The starting design is an antibody Fv directed at N-acetylglutamate synthase. Its heavy-chain loops rest on the target's strands, and both chains reach the target loops beside them. All structures and outcomes here are model predictions, so experiments might show something different.

Target sequence: MSRSLDGLVLAPVADQAPGQVGTRTRFTYHERDGEVWAEYAGGDVVRGHLVGTREGDRLDFRYVQLKQDGTTSSGHCVSAVVVLSDGRVRLEESWEWESQTGSGTSVVEQVTEHSP

Starting design: VH: QVQLVQSGAEVKKPGASVKVSCKASGYTSINKIMNWVRQAPGQGLEWMGWINELMGKADYAQKVQGRVTMTADTSTSTAYMDLRSLRSDDTAVYYCARLLFRENHFLMDVWGQGTTVTVSS VL: DIVMTQTPLSLSVTPGQPASISCKSSQSLVNSDGNNLLYWYLQKPGQPPQLLIYEASNRASGVPDRFSGSGSGTDFTLKISRVEAEDVGIYYCMQGLQLPYTFGQGTKVEIK

Predicted complex (target, then binder):
């Protein structure tokens, strides 16, 4: 059974080259009727947005971001939704850049440090 | 746990192609990136590229760009590396190695046994 | 590409004595989170490489504590406090900061 992403805040716990987000980036996810979107910022990302769809535990979205150096980048991500043993959500991400060459993988997890 | 088993040794003529398979078994990590690394006789390790199995997207080292195709068949848990227009300096042991997520780190810590490809004139 | 340079290329060690291998990168291996993306592998005779150290100083699961990694930026060291017969093989450093991933030339460790 799918856990709703609506209102969840997630942060990267691992990334690998050539990724451009770090553990200080925060994603605020929203979900409605199979539609998924999020805003994100932090670290080298001034402002980022993603939008796409969810089918079961699979997300499929496009993202675009403005970086501290004033450049932009965009890409495509497919994520698996996993519920951890402690109840937190993890997104297991596979992505490819569309604005440049490269692909990769990352993991983001729900943040609970300041939220009940 | 995760094991990688590769296809057997190959002997080829210059100009031919070779396709090496790498079958994964056991528990597989959340992300299915398969690396290919080769090692010429008496030489060090050279990363050739990887396939992101979920996205169906490969990234190649510049030295082999245009001669190599990396693919994956998720229904059989098998990755393939197809190297074309073989030259004698392609003689090497070819390894597959999986990038796995372990305890908040991506590690290339599971390797196949290697496939010897010999290219002789 | 990031060039990885190992020294020495060959090392002959009396059993029970320490060994030290240097790895230098042509540019910093520090990522945006401040972690050094430097890895050490051992390739024993007739075997594929096996991971010893990840992110400069962390031992991989099952690796004996006689192996230790240190360093940051561009200069890294693998130390074996007391070399044993099973430690024979070729040691490689690898950078994981950017593609293509690149390895040092290898350091062959032998028992004399």
């Amino acid at each position: 059974m799918s856990r709703s992403l609506d209102g969840l805040v997630l942060a990267p716990v691992a990334d690998q080259a050539p990724g451009q987000v770090g553990t200080r980036t925060r994603f605020t996810y929203h979900e409605r009727d199979g539609e998924v979107w999020a805003e994100y910022a932090g670290g080298d990302v001034v402002r980022g947005h993603l939008v796409g769809t969810r089918e079961g535990d699979r997300l499929d979205f496009r993202y675009v971001q403005l970086k501290q150096d004033g450049t932009t980048s965009s890409g495509h991500c497919v994520s698996a939704v996993v519920v951890l043993s402690d109840g937190r959500v993890r997104l297991e991400e596979s992505w490819e850049w569309e604005s440049q060459t490269g692909s990769g993988t990352s993991v983001v997890e729900q943040v609970t440090e300041h939220s009940p | 746990q995760v094991q990688l088993v590769q296809s057997g040794a190959e002997v080829k003529k210059p100009g031919a192609s070779v396709k090496v398979s790498c079958k994964a078994s056991g528990y597989t990590s959340i992300n299915k990136i398969m690396n290919w690394v080769r090692q010429a006789p008496g030489q060090g390790l050279e990363w050739m590229g990887w396939i992101n199995e979920l996205m169906g997207k490969a990234d190649y080292a510049q030295k082999v760009q245009g001669r190599v195709t990396m693919t994956a068949d998720t229904s059989t848990s098998t990755a393939y590396m197809d190297l074309r227009s073989l030259r004698s300096d392609d003689t090497a042991v070819y390894y597959c190695a999986r990038l796995l997520f372990r305890e908040n780190h991506f590690l290339m810590d599971v390797w196949g046994q290697g496939t010897t490809v010999t290219v002789s004139s | 590409d990031i060039v990885m340079t190992q020294t020495p290329l060959s090392l002959s060690v009396t059993p029970g004595q320490p060994a030290s291998i240097s790895c230098k990168s042509s540019q910093s291996l520090v990522n945006s989170d401040g972690n050094n993306l430097l890895y050490w592998y051992l390739q024993k005779p007739g075997q594929p490489p096996q991971l010893l150290i990840y992110e400069a100083s962390n031992r991989a699961s099952g690796v004996p504590d006689r192996f230790s990694g240190s360093g940051s930026g561009t200069d890294f060291t693998l130390k074996i406090s007391r070399v044993e017969a099973e430690d024979v093989g070729i040691y490689y450093c690898m950078q994981g900061l950017q593609l293509p991933y690149t390895f040092g030339q290898g350091t062959k460790v032998e028992i004399k």

Numbering is sequential along each chain. Binder residues are marked heavy or light, and all others belong to the target. Heavy L54 and heavy M55 cover V78 and S94, while heavy K57 forms a salt bridge with E96. Heavy F101 and heavy F106 lie between the V13–Q16 loop and the T105–V107 strand, and light D33 hydrogen-bonds to T23. Each mutant is made from, and compared with, the best design so far, called the parent.

Problem: What does heavy W50E + heavy M55H do?

Solution: Predicted affinity falls sharply. In the parent, the tryptophan rests against Q16 and the methionine spans H76, V78 and S94–E96. The mutant cannot be placed reliably, and the two replacements' effects cannot be separated here.

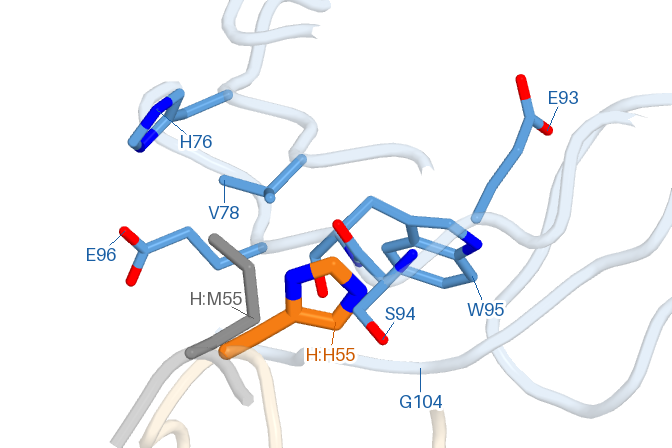
Heavy M55H is overlaid on the parent's pose, with the old side chain gray, the new one orange and target residues, including H76, V78 and W95, blue. Here and below, any dashes link polar atoms that lie close in one sampled model; the discussion ignores those that don't recur across predictions.

Problem: How does heavy W50L fare alone?

Solution: It is predicted to be very damaging, leaving no dependable binding pose. Leucine is still hydrophobic, so the site beside Q16 probably needs the size or flat shape of tryptophan.

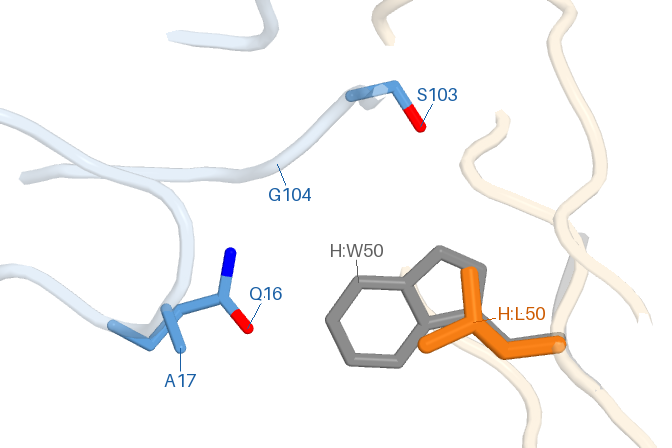
Heavy W50L is overlaid on the parent's pose near Q16, A17 and S103.

Problem: What follows from heavy N52Y?

Solution: The modelled interaction gets weaker. Tyrosine keeps the hydrogen bond to the G104 backbone and adds one to S103, but heavy L54 loses contact with S94, and heavy M55 with E96. The bulky ring may displace its neighbors.

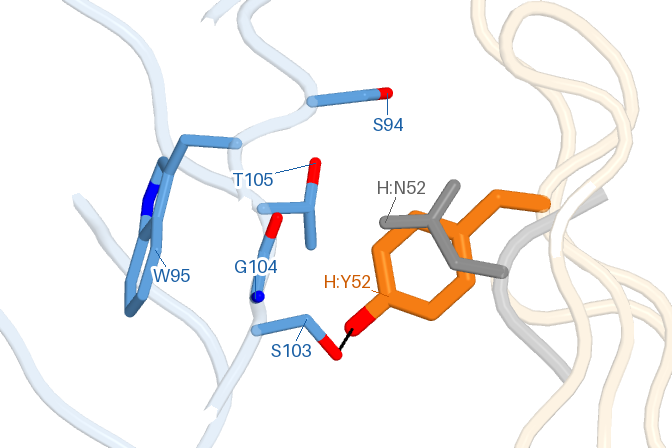
Heavy N52Y is shown with S94, S103 and G104.

Problem: How does heavy F106R compare with the parent?

Solution: The calculation strongly disfavors it. Phenylalanine sits among A14–Q16, T105 and S106, whereas the arginine mutant finds no convincing position. A charged group probably suits this space poorly, even with D15 nearby.

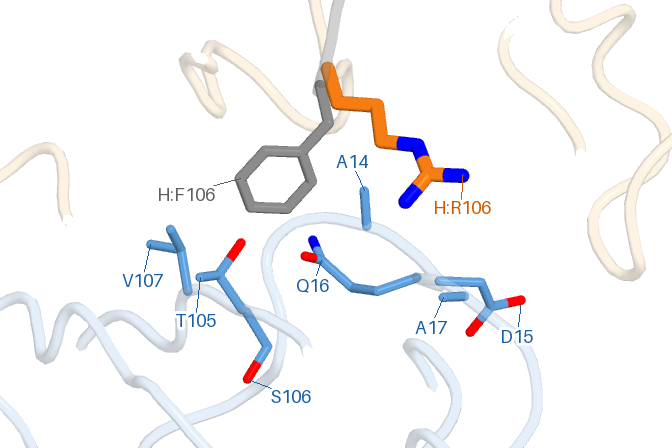
Heavy F106R appears beside D15, Q16 and T105.

Problem: What is the effect of heavy F101W + light D33Q?

Solution: Predicted affinity falls steeply, and the binding geometry becomes uncertain. The larger ring might crowd V13, A14 and V107, or glutamine might disrupt the aspartate's hydrogen bonds to T23. Either or both could be responsible.

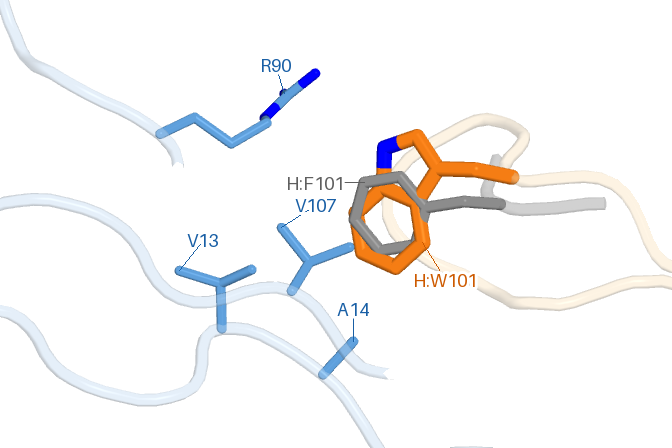
Heavy F101W is drawn with V13, A14, R90 and V107.

Problem: What happens with heavy F106Y?

Solution: The modelled interaction gets much weaker, with no trustworthy pose. Tyrosine adds only a hydroxyl, suggesting that the space between Q16 and T105 lacks room or a partner for a polar tip.

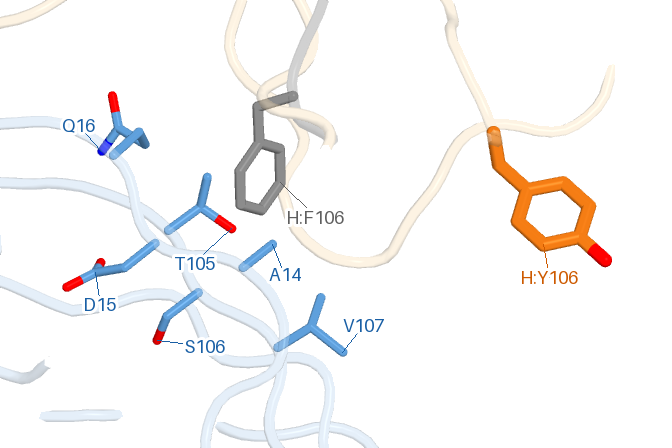
Heavy F106Y is superimposed on the parent's pose near D15, Q16 and T105.

Problem: What does the calculation make of heavy F101Y?

Solution: This mutant is strongly disfavored and cannot be positioned with confidence. The phenylalanine's partners, V13, A14 and V107, are all nonpolar, so burying a hydroxyl among them is probably costly.

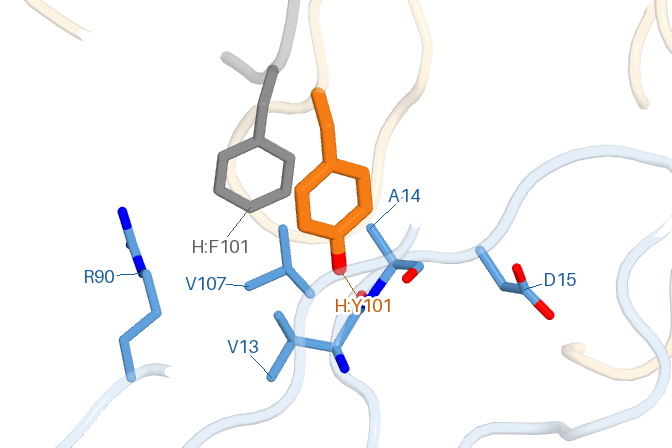
Heavy F101Y is superimposed on the parent's pose near V13, A14 and V107.

Problem: How does light S32G + light G96L fare?

Solution: The pair is predicted to be severely damaging. The original residues only graze G22 and A17, respectively, and the mutant has no reliable pose, so contacts do not explain the loss. Adding one glycine and removing another may alter loop shape.

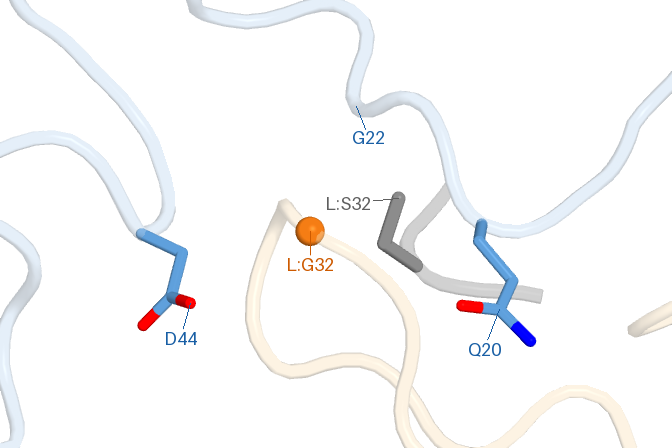
Light S32G is shown with Q20, G22 and D44.

Problem: What comes of heavy I30Y + heavy F106R?

Solution: Predicted affinity falls sharply. The parent's isoleucine touches E92, but the mutant cannot be placed dependably. Heavy F106R is very damaging alone, so this says little about the tyrosine.

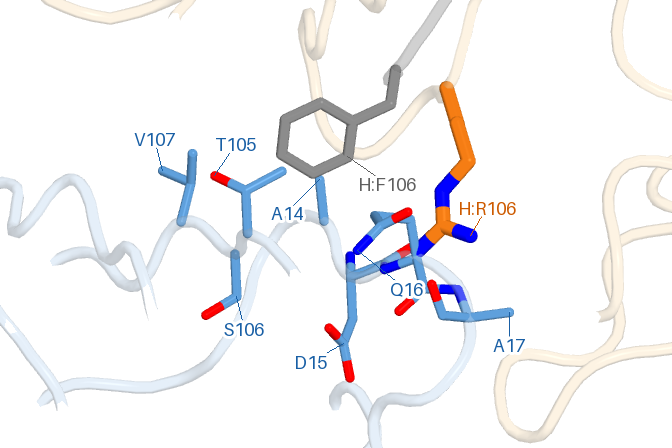
Heavy F106R is overlaid on the parent's pose near D15, Q16 and T105.

Problem: What does heavy N31I + light G96D do?

Solution: Predicted affinity rises, and this mutant becomes the parent. Heavy I31 packs against E92 and T105, which asparagine only brushes, while light D96 merely skims P18. Heavy I30 gains contact with A80 and heavy N52 a hydrogen bond to S94, although heavy D59 loses its bonds to S103. Closer packing on the strands is a plausible cause, but neither replacement is tested alone.

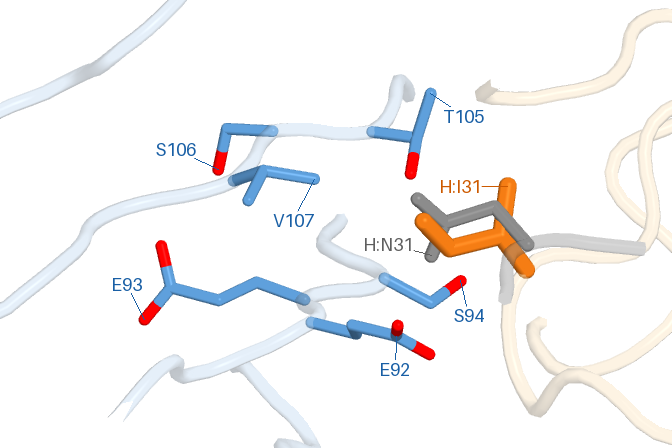
Heavy N31I is shown with E92, S94 and T105.

Problem: How does heavy I30D fare?

Solution: The modelled interaction gets weaker. Isoleucine lies against V78–A80 and E92, whereas aspartate makes no lasting contact. Lost packing and repulsion from E92 are both plausible causes.

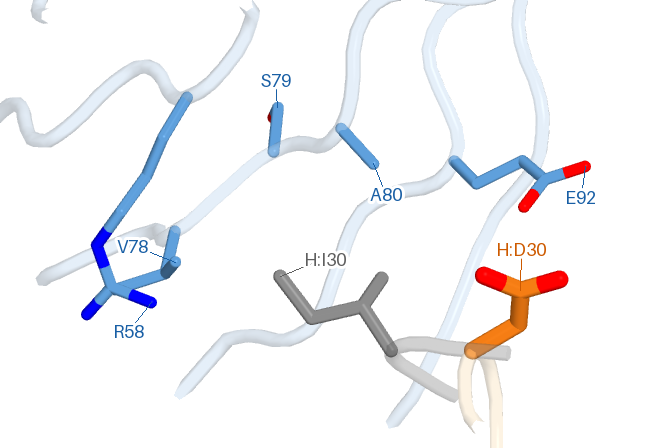
Heavy I30D appears beside V78, A80 and E92.

Problem: What follows from heavy L54R + light L99I?

Solution: The calculation disfavors the pair. Arginine still touches V78 and S94, but light I99 loses the leucine's contact with P18. The salt bridge from heavy K57 to E96 and the hydrogen bond from heavy N52 to S94 also disappear, perhaps outweighing new bonds to S103. Neither replacement can be singled out.

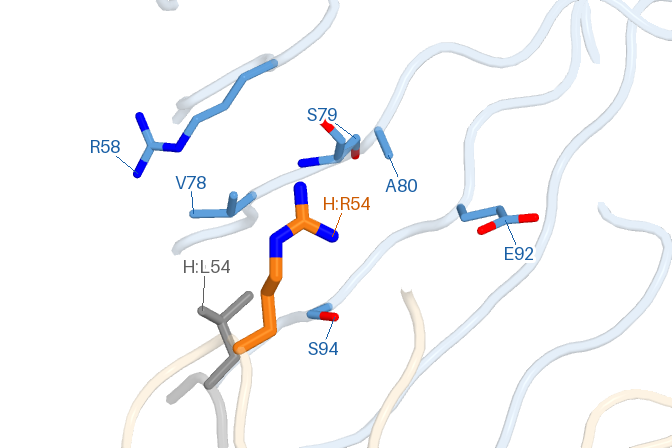
Heavy L54R is drawn with V78, E92 and S94.

Problem: What is the effect of heavy M55F?

Solution: It is predicted to be advantageous and becomes the parent. Methionine reaches only S94–E96 in the preceding parent, while phenylalanine also covers H76 and V78. Heavy K57 gains a hydrogen bond to the W97 backbone. The flat ring probably bridges the two strands better.

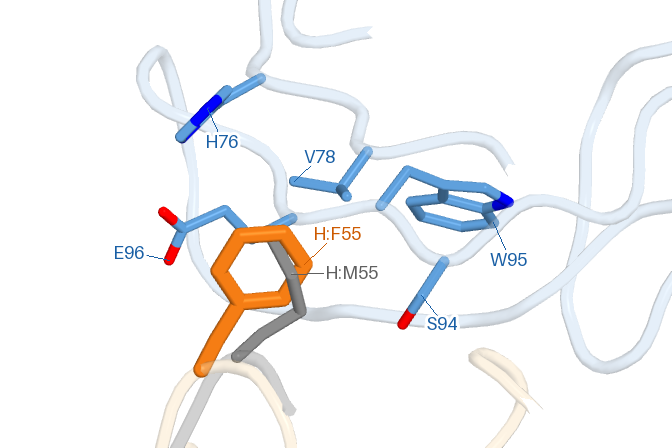
Heavy M55F is shown with H76, V78 and S94–E96.

Problem: What happens with heavy N52Q?

Solution: It is predicted to be tolerated, with no clear gain, so the parent stays. Glutamine keeps the hydrogen bonds to S94 and the G104 backbone. A longer amide apparently fits more easily than tyrosine's ring.

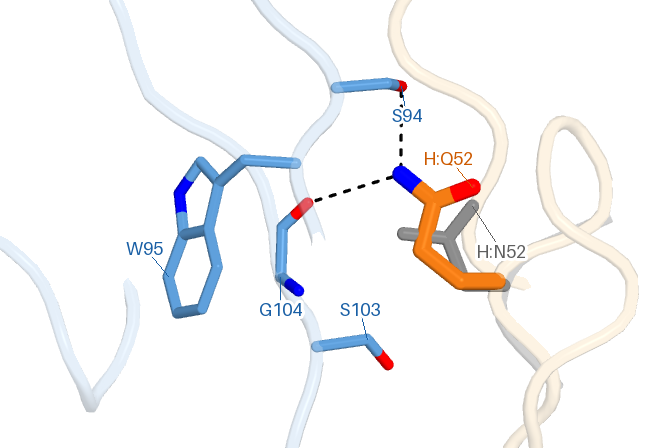
Heavy N52Q appears beside S94, S103 and G104.

Problem: How does heavy F55R + heavy F101D compare with the parent?

Solution: The modelled interaction gets far weaker, and no credible pose remains. Charges replace two rings, one spanning H76, V78 and S94–E96, the other now against R90 and V107. Lost packing at either site could explain it.

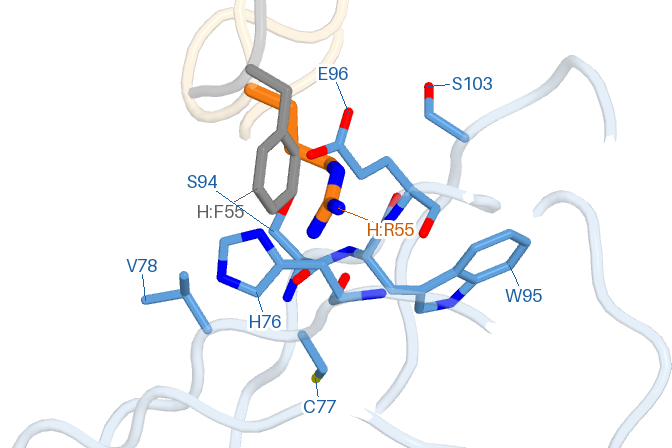
Heavy F55R is overlaid on the parent's pose near H76, V78 and E96.

Problem: What does heavy F106I + light L37V do?

Solution: Predicted affinity is about unchanged, and the parent is kept. Isoleucine retains D15, Q16 and T105, trading S106 and V107 for A14, while light V37 loses contact with D15. Nonpolar character may matter more than aromaticity at heavy 106, though isoleucine is not tested alone.

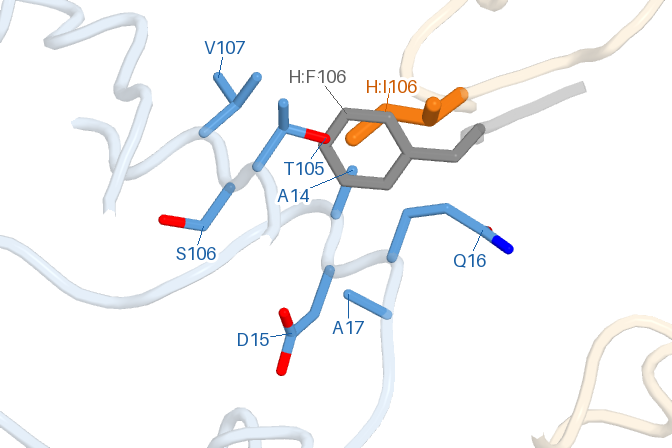
Heavy F106I is drawn with A14, D15, Q16 and T105.

Problem: What comes of heavy F55K?

Solution: It is predicted to be very damaging. Lysine gains a hydrogen bond to H76 and a salt bridge with E96, but gives up packing against H76, V78 and S94, and heavy K57 loses its bond to W97. The new polar contacts apparently cannot repay the loss of the ring.

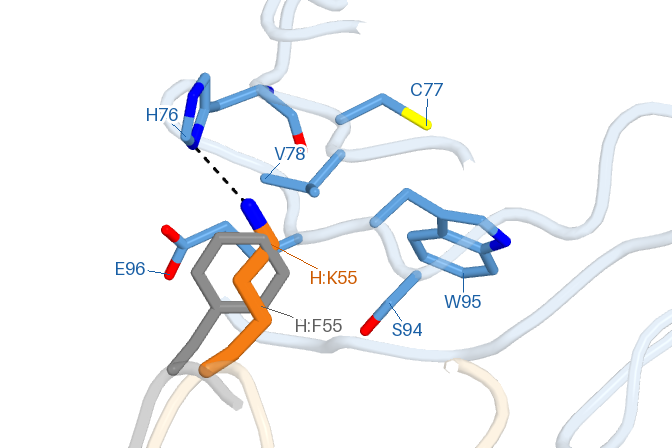
Heavy F55K is shown with H76, V78 and E96.

The best design carries heavy N31I + heavy M55F + light G96D. The calculation favors it far above the start and places its interface with confidence.

Final design: VH: QVQLVQSGAEVKKPGASVKVSCKASGYTSIIKIMNWVRQAPGQGLEWMGWINELFGKADYAQKVQGRVTMTADTSTSTAYMDLRSLRSDDTAVYYCARLLFRENHFLMDVWGQGTTVTVSS VL: DIVMTQTPLSLSVTPGQPASISCKSSQSLVNSDGNNLLYWYLQKPGQPPQLLIYEASNRASGVPDRFSGSGSGTDFTLKISRVEAEDVGIYYCMQDLQLPYTFGQGTKVEIK

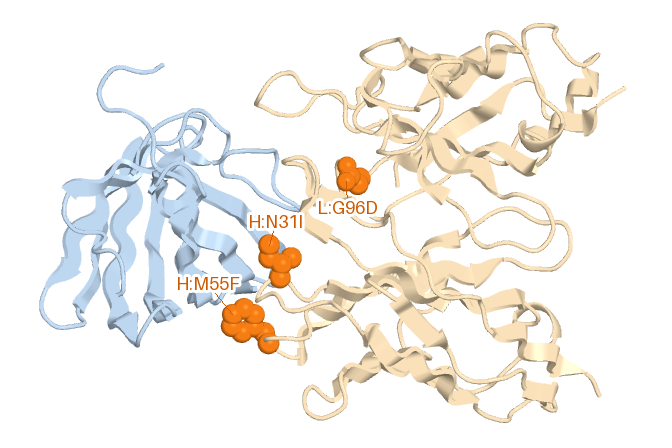
The final complex shows the target in pale blue and the binder in pale orange, with side chains that differ from the start as orange spheres.

Against this target, the predictions favor nonpolar packing across the strands: isoleucine at heavy 30, probably also at heavy 31, and phenylalanine at heavy 55. Toward the V13–P18 loop, they favor tryptophan at heavy 50, phenylalanine at heavy 101, and phenylalanine or possibly isoleucine at heavy 106. An amide at heavy 52 supplies hydrogen bonds, and the best design keeps heavy K57 paired with E96 and light D33 with T23. They disfavor shrinking heavy 50, a bulky ring at heavy 52, a hydroxyl on either ring at heavy 101 or 106, and charges at the packing positions, even where a salt bridge can form.